The starting design was a 71-residue minibinder of two helices, modelled against the cytochrome c oxidase assembly factor 6 homolog from Rhabditomorpha. The structures and binding effects described here are a model's predictions, plausible but never measured.

Target sequence: MSQPEPSLKSERRKCYEARDKYVDCIDKFLAQGKNEQEAEKACRAERKEFNGDCPTSWVNHFIRKYQFERYKKTLAEQGVNIADKNALSE

Starting binder: MEKELIEFLKKIEIAIEEAEKLLEEMWDERDKKGSKKDSDIKKAILKEFKYLEEQSDIYWKKLMKEIKKRN

Predicted starting complex, target first:
């Protein structure tokens, strides 16, 4: 029985690093005032690497997670908190 | 109403977290040598993963629809 090749932690690491590079790229352009379409276009290379380094189901999952986390942040900025606090009352 | 939105958000978050745990299991299953039992287990995990993604999409759509009503 042959030793399985190490399923190198690098395979998971490559996928997760490509994920992080993609979302960091999107975050940077959104912070500069770009809209989502402009940020996606600016980050096409990062998205391509993410698609190539991760299985498709993982990519879809991580994008859902990222979009959800962003939305929670937007709600918090509008004073809608997931915890029991109302918006920072004014 | 704000409690209702929070409940939707929590359900989405739980579905995402559980899907991520299954994703980690699928990484582990990909690393194992294949067998027919392993293939059935991988199919079951993938089916559950897909179900959780569909559930998050459903609650996400309900959430966005509710937000639109309030704005």
């Amino acid at each position: 029985m042959s030793q399985p090749e190490p399923s190198l932690k690098s395979e998971r690491r490559k996928c997760y690093e490509a994920r992080d590079k993609y979302v960091d790229c999107i975050d940077k352009f959104l912070a500069q005032g770009k809209n989502e379409q402009e940020a996606e276009k600016a980050c096409r290379a990062e998205r391509k690497e993410f698609n190539g380094d991760c299985p498709t189901s993982w990519v879809n999952h991580f994008i859902r997670k990222y979009q959800f986390e962003r939305y929670k942040k937007t709600l918090a900025e509008q004073g809608v908190n997931i915890a029991d606090k109302n918006a920072l009352s004014e | 109403m704000e409690k209702e939105l929070i409940e939707f958000l929590k359900k989405i978050e739980i579905a995402i977290e559980e899907a991520e745990k299954l994703l980690e299991e699928m990484w582990d299953e990909r690393d194992k040598k294949g067998s027919k039992k392993d293939s059935d287990i991988k199919k079951a995990i993938l089916k559950e993963f897909k179900y959780l993604e569909e559930q998050s999409d459903i609650y996400w759509k309900k959430l966005m629809k509710e937000i639109k009503k309030r704005n």

The binder's first helix made most of the contacts. Its Leu9, Ile12 and Ile16 lay along a largely hydrophobic stretch around the target's Phe68 and Tyr71, while its Leu23, Met26 and Trp27 gathered around the target's Trp58. The second helix added Phe49, Trp60 and Leu63. Acidic side chains on both helices paired with the target's Arg12, Arg64, Lys65 and Lys72.

## Trial 1: Positions 9 and 23

Isoleucine went in place of both Leu9 and Leu23, and predicted binding was stronger. Ile9 kept the target's Tyr71 and Ile82 as neighbours but traded Leu75 for Phe68. Ile23 met the same target rings as before: Trp58, His61 and Phe62. Isoleucine is as greasy as leucine but branches nearer the backbone, so the gain may reflect a better fit. Both changes entered the working design.

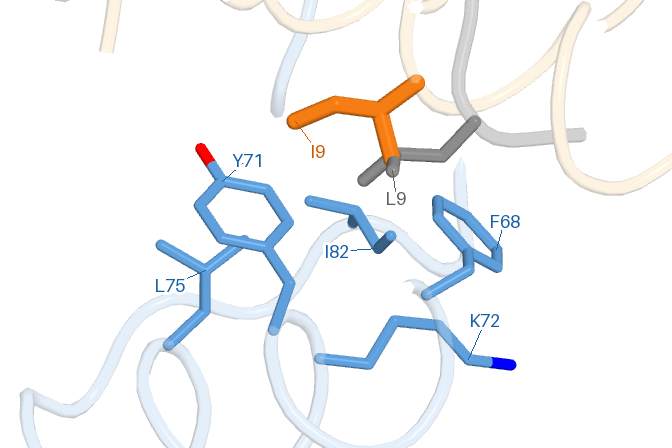
Isoleucine (orange) in place of Leu9 (gray), with the target's Phe68, Tyr71 and Ile82 among the residues in blue. The close-ups each come from a single predicted structure, whose polar contacts are dashed; the text follows the consensus of the predictions, so the two can differ.

## Trial 2: Positions 53 and 56

Threonine in place of Glu53 and proline in place of Ser56 were predicted to destabilize the complex greatly. Glu53 had bridged the target's His61 and Arg64, whereas threonine reached only Arg64. Proline gave up the serine's hydrogen bond to that arginine, and the binder shifted. Proline also disrupts helical hydrogen bonding, which may have contributed. The pair was dropped.

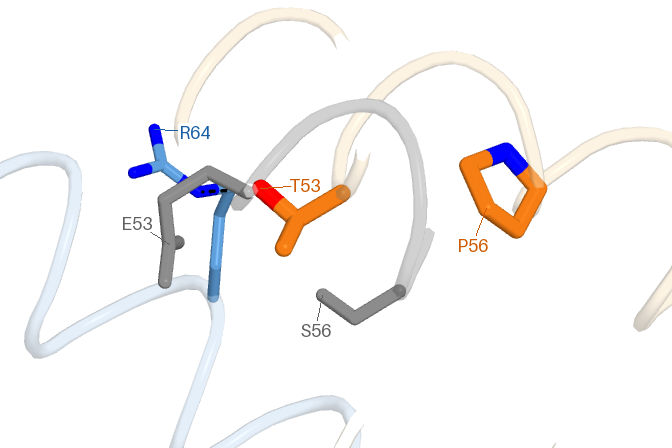
Thr53 and Pro56 near the target's Arg64, with the old binder laid onto the new pose.

## Trial 3: Positions 3, 23, 53 and 56

With phenylalanine in place of Lys3 and tyrosine in place of Ile23, Glu53 and Ser56, the design came out far behind in the prediction. The model could not place it reliably, so its contacts are unknown. Ile23 had nestled among target rings, and Glu53 and Ser56 had made polar contacts. Bulky tyrosines may have crowded these sites. None of the changes was kept.

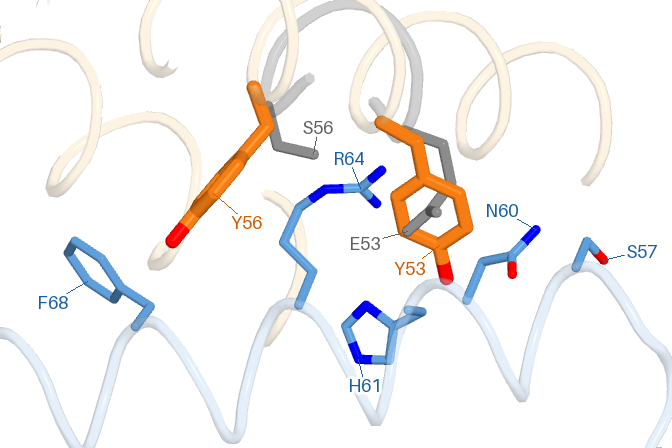
Tyr53 and Tyr56 near the target's His61 and Arg64, with the variant laid onto the earlier pose.

## Trial 4: Positions 27 and 63

Leucine went in place of Trp27 and tryptophan in place of Leu63, and the modelled interaction got much weaker. No dependable pose emerged. Trp27 had spanned the target's Glu11, Arg12, Cys15 and Trp58 while hydrogen bonding to Tyr16, a job for which leucine lacks both the size and the donor. That is a plausible cause, though extra bulk at position 63, beside the target's Tyr71, may also have hurt. Both were discarded.

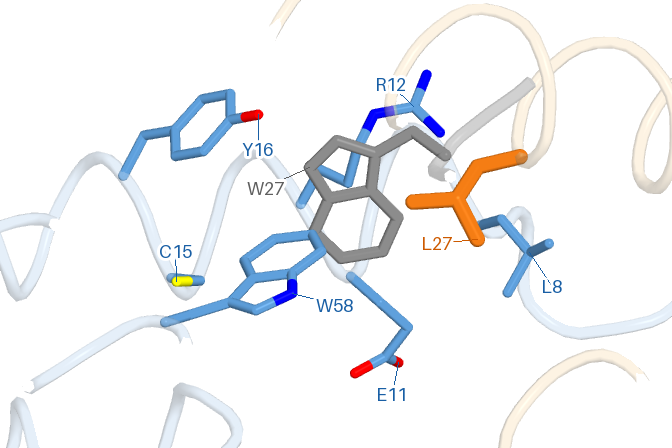
Leucine in place of Trp27, beside the target's Arg12, Cys15, Tyr16 and Trp58.

## Trial 5: Positions 30 and 57

Methionine in place of both Arg30 and Asp57 was predicted to be helpful. Arg30 had only grazed the target, while Met30 settled against the target's Leu8, a natural partner for a flexible, nonpolar chain. Met57 lost the aspartate's salt bridge with the target's Arg64, and the hydrogen bond from the binder's Ser56 went too. The new hydrophobic contact may have outweighed those losses. Both methionines were carried forward.

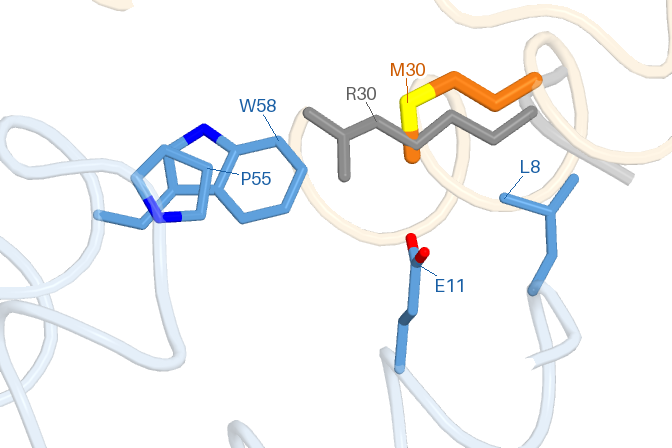
Methionine in place of Arg30, with the target's Leu8, Glu11, Pro55 and Trp58.

## Trial 6: Positions 13, 20, 24 and 26

This trial put tyrosine in place of Glu13, phenylalanine in place of Glu20, serine in place of Glu24 and glutamine in place of Met26. Predicted binding was far weaker. The glutamates' salt bridges to the target's Lys72, Lys65 and Arg12 vanished, as did Met26's contact with the target's Trp58. Phe20 found aromatic neighbours, but the binder moved and its Ile9 and Ile12 lost contacts. New ring contacts apparently could not make up for all that, and the working design stood.

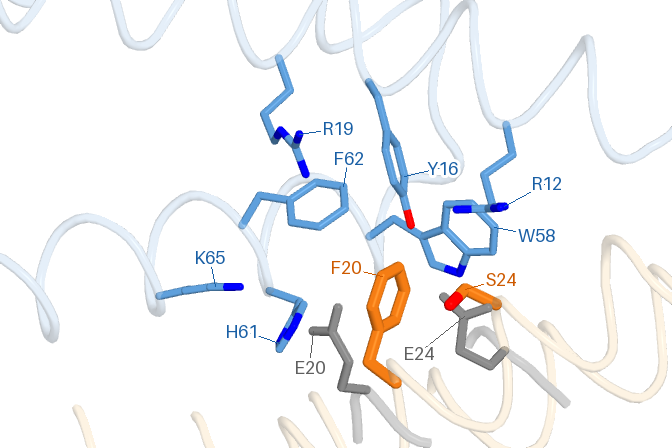
Phe20 and Ser24 in place of glutamates, near the target's Arg12, Tyr16, His61 and Lys65.

## Trial 7: Positions 13, 31, 46 and 57

Glutamine in place of Glu13 and Leu46, alanine in place of Asp31 and asparagine in place of Met57 were together predicted to stabilize the complex. Gln13 stayed against the target's Phe68 and swapped a salt bridge with Lys72 for a hydrogen bond. Asn57 hydrogen bonded to the target's Arg64, which methionine had only brushed. Ala31 drew back from the target's Leu8, and position 46 remained out of contact.

Elsewhere, the binder's Ile16 and Ala19 gained contact with the target's His61, while the binder's Glu53 lost its salt bridge. Neutral amides seem adequate partners for these basic residues, though no single change can take the credit. All four joined the working design.

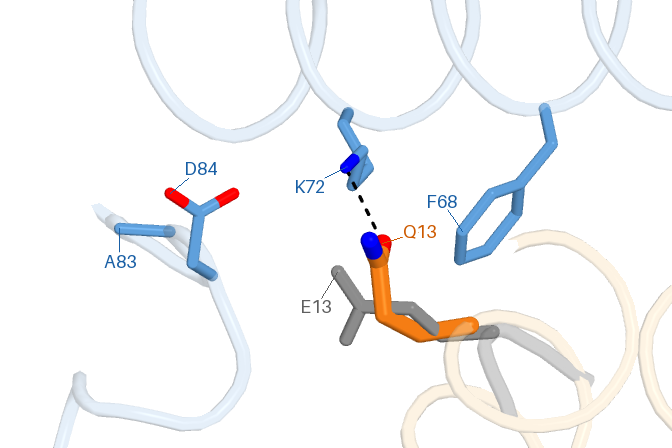
Glutamine in place of Glu13, near the target's Phe68 and Lys72.

## Trial 8: Positions 10, 19, 20 and 63

The changes were glutamine in place of Lys10, lysine in place of Ala19, proline in place of Glu20 and phenylalanine in place of Leu63. They were predicted to be very harmful. Gln10 gained a hydrogen bond to the backbone of the target's Ile82, and Phe63 reached the target's Phe68. But Lys19 lost touch with the target's His61, and Pro20 gave up the glutamate's bonds to His61 and Lys65. The pose shifted, perhaps because proline distorted the first helix. The set was left behind.

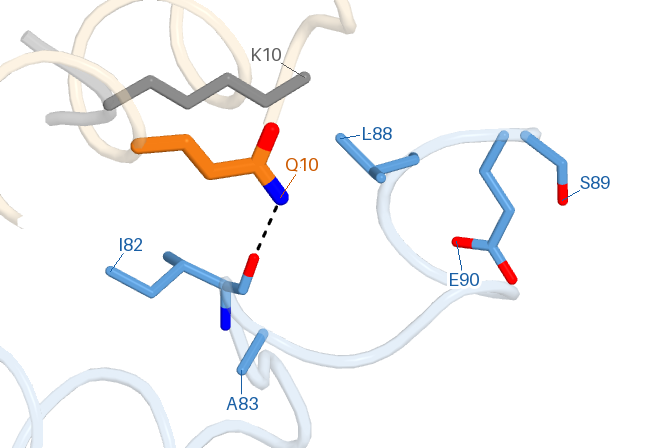
Glutamine in place of Lys10, beside the target's Ile82 and Leu88.

## Trial 9: Positions 30, 49, 56 and 57

The modelled interaction got much weaker with tyrosine in place of Met30, leucine in place of Phe49, glycine in place of Ser56 and lysine in place of Asn57. Tyr30 still met the target's Leu8, but Leu49 kept only the target's Trp58, losing Ser57 and His61. Lys57 replaced a hydrogen bond to the target's Arg64 with a like charge, and glycine tends to loosen helices. Any of these could have contributed, and none was retained.

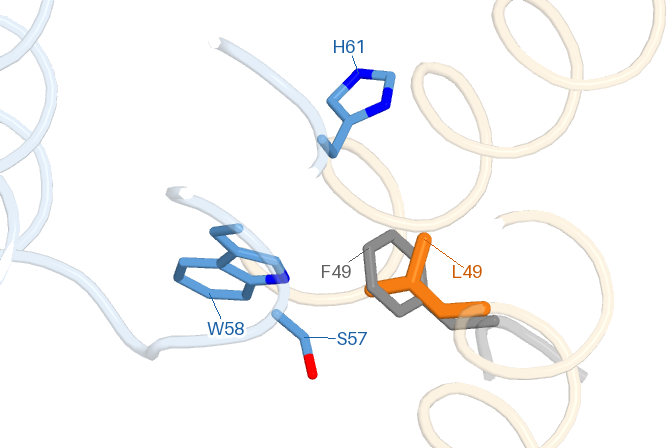
Leucine in place of Phe49, facing the target's Ser57, Trp58 and His61.

## Trial 10: Positions 19 and 20

Glycine in place of Ala19 and aspartate in place of Glu20 left predicted binding about the same. Gly19 had little contact left with the target's His61. The shorter Asp20 still hydrogen bonded to that histidine and paired with the target's Lys65, suggesting that the acid group mattered more than its reach. The working design did not change.

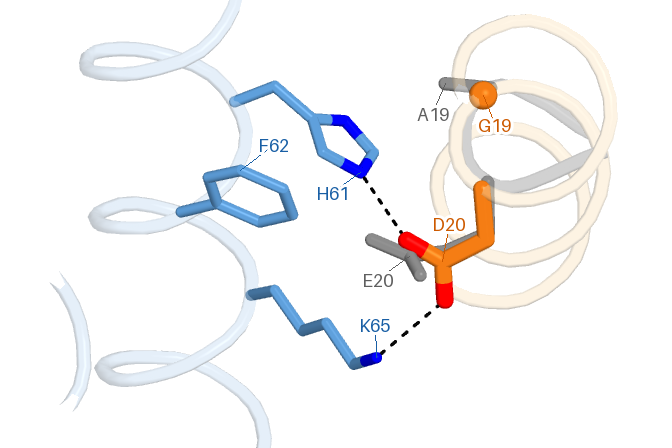
Asp20 and Gly19 in place of Glu20 and Ala19, near the target's His61, Phe62 and Lys65.

## Trial 11: Positions 20 and 70

Aspartate in place of Glu20, with asparagine in place of Arg70, was predicted to be harmless but no help. Asp20 again preserved the bonds to the target's His61 and Lys65, and neither residue at position 70 made steady contact. The pair was not adopted.

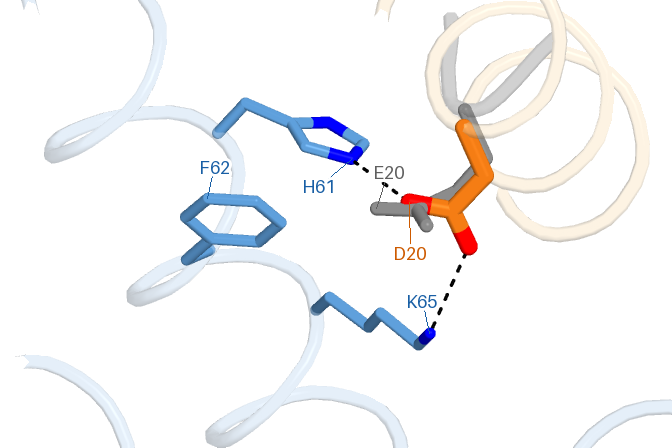
Aspartate in place of Glu20, with the target's His61, Phe62 and Lys65.

## Trial 12: Positions 12 and 20

With threonine in place of Ile12 and aspartate in place of Glu20, the design came out roughly level in the prediction. Threonine, branched like isoleucine but smaller and more polar, still rested against the target's Phe68, and Asp20 held the same polar partners. Neither was carried forward.

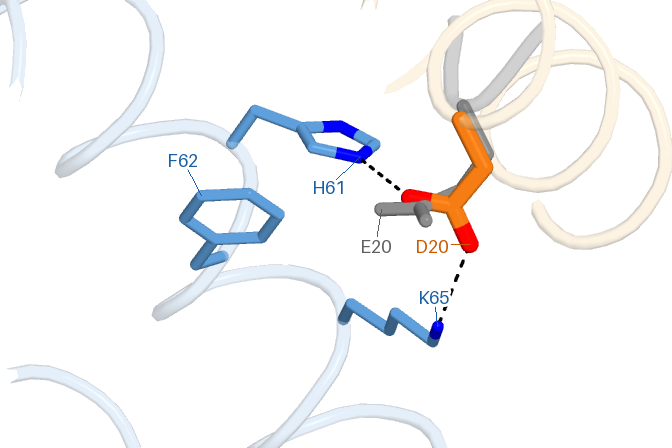
Asp20 in place of glutamate, beside the target's His61, Phe62 and Lys65.

## Trial 13: Positions 17 and 50

Aspartate went in place of Glu17 and glutamate in place of Lys50, and the modelled interaction hardly changed. Glu17 had sat near the target's Asp84, a like charge that the shorter aspartate avoided. Position 50 made no steady contact either way. The repulsion may have been minor to begin with, and the working design stayed as it was.

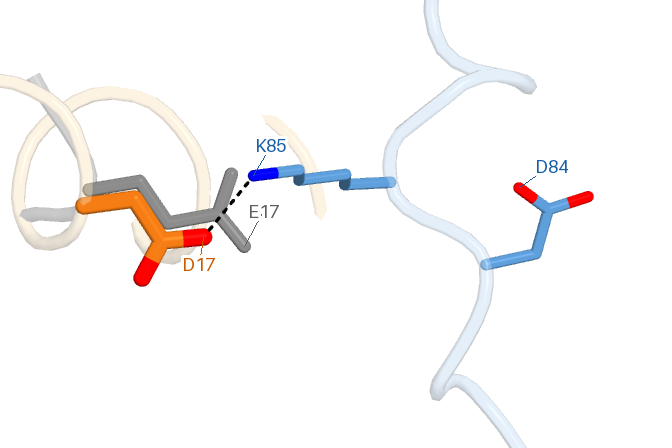
Aspartate in place of Glu17, with the target's Asp84 and Lys85.

## Trial 14: Positions 42 and 53

Valine in place of Lys42 and leucine in place of Glu53 were predicted to destabilize the complex severely. Position 42 stayed clear of the target. Glu53 had by now only skimmed the target's Ser57, Asn60 and His61, while leucine pressed against Ser57 and His61. The binder shifted, its Ile9 losing the target's Tyr71 and Ile82, and its Ile12 losing Phe68. The local contacts do not readily explain so large a loss. Both changes were set aside.

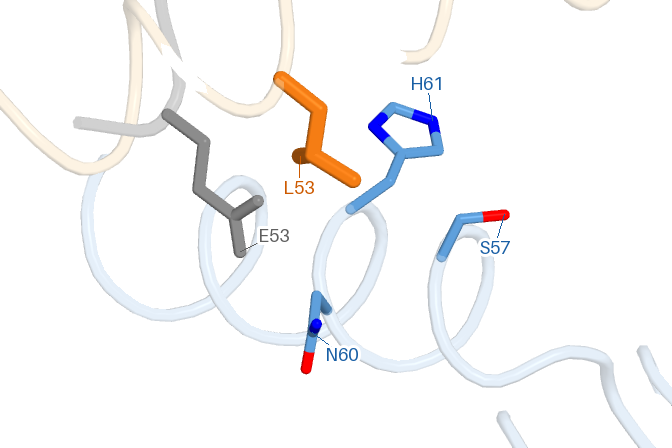
Leucine in place of Glu53, near the target's Ser57, Asn60 and His61.

## Trial 15: Positions 20 and 67

Predicted binding was essentially unchanged with aspartate in place of Glu20 and leucine in place of Ile67. Leu67 lay against the target's Tyr71 as isoleucine had, and Asp20 kept its links to the target's His61 and Lys65. These conservative changes were not taken up.

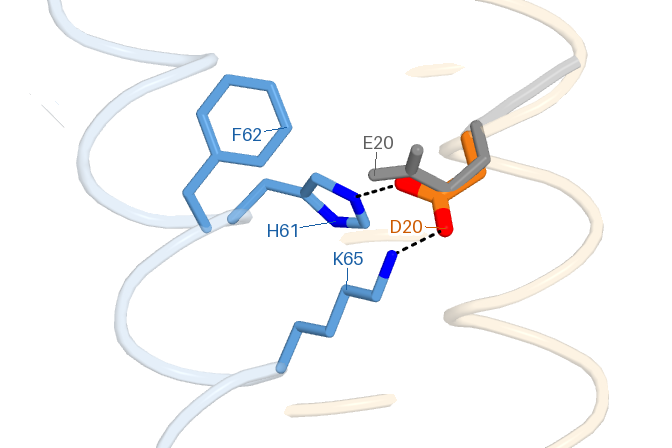
The change from Glu20 to aspartate, alongside the target's His61, Phe62 and Lys65.

## Trial 16: Positions 20 and 24

Lysine in place of Glu20 and histidine in place of Glu24 put the design far behind in the prediction, and the model found no convincing placement. The glutamates had paired with the target's Lys65 and Arg12 and hydrogen bonded to His61 and Tyr16. Removing both acids and adding a positive charge probably spoiled that match. Neither change was kept.

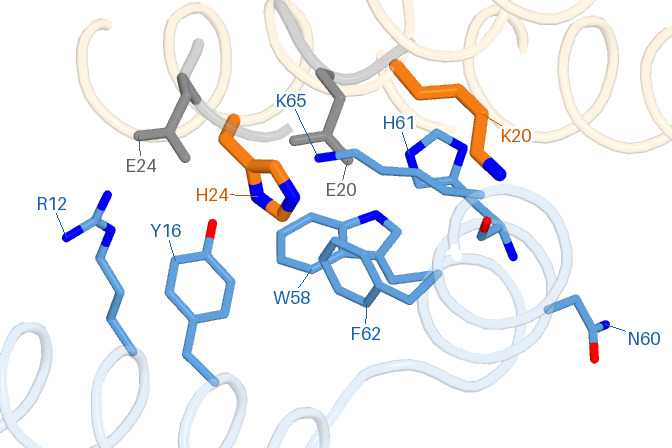
Lys20 and His24 near the target's Arg12, Tyr16, His61 and Lys65, with the variant laid onto the earlier pose.

## What the predictions favor

The best design was the one from trial 7, with much stronger predicted binding than the start and a confidently modelled interface. It carried Ile9, Gln13, Ile23, Met30, Ala31, Gln46 and Asn57.

Final binder: MEKELIEFIKKIQIAIEEAEKLIEEMWDEMAKKGSKKDSDIKKAIQKEFKYLEEQSNIYWKKLMKEIKKRN

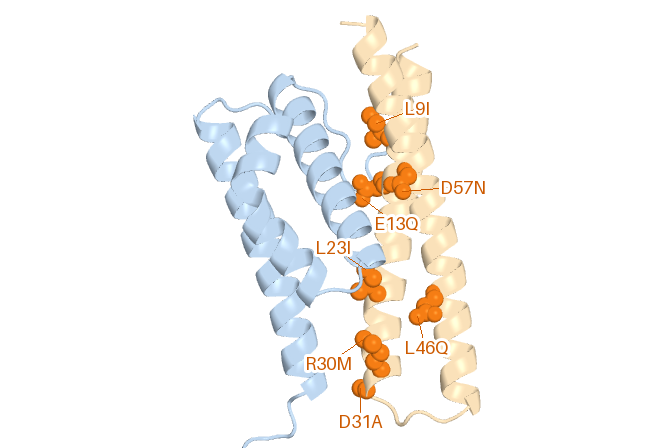
The final complex, with the target pale blue, the binder pale orange and side chains that differ from the start as orange spheres.

The predictions favored hydrophobic cover for two target patches. Around the target's Phe68 and Tyr71, the binder used isoleucines at 9, 12, 16 and 67, plus Trp60 and Leu63, with threonine tolerated at 12 and leucine at 67. Around the target's Trp58, it used Ile23, Met26 and the large rings of Trp27 and Phe49, with Met30 extending to the target's Leu8.

They also favored acids at binder positions 20 and 24, facing the target's Lys65 and Arg12, and either glutamate or aspartate served at 20. Neutral amides at 13 and 57 sufficed for the target's Lys72 and Arg64.

The things to avoid are less certain, because changes came in groups. Large predicted losses accompanied prolines within the helices, smaller side chains at 27 or 49, removal of the acids at 20 or 24, lysine at 57, and every replacement tried for Glu53 or Ser56.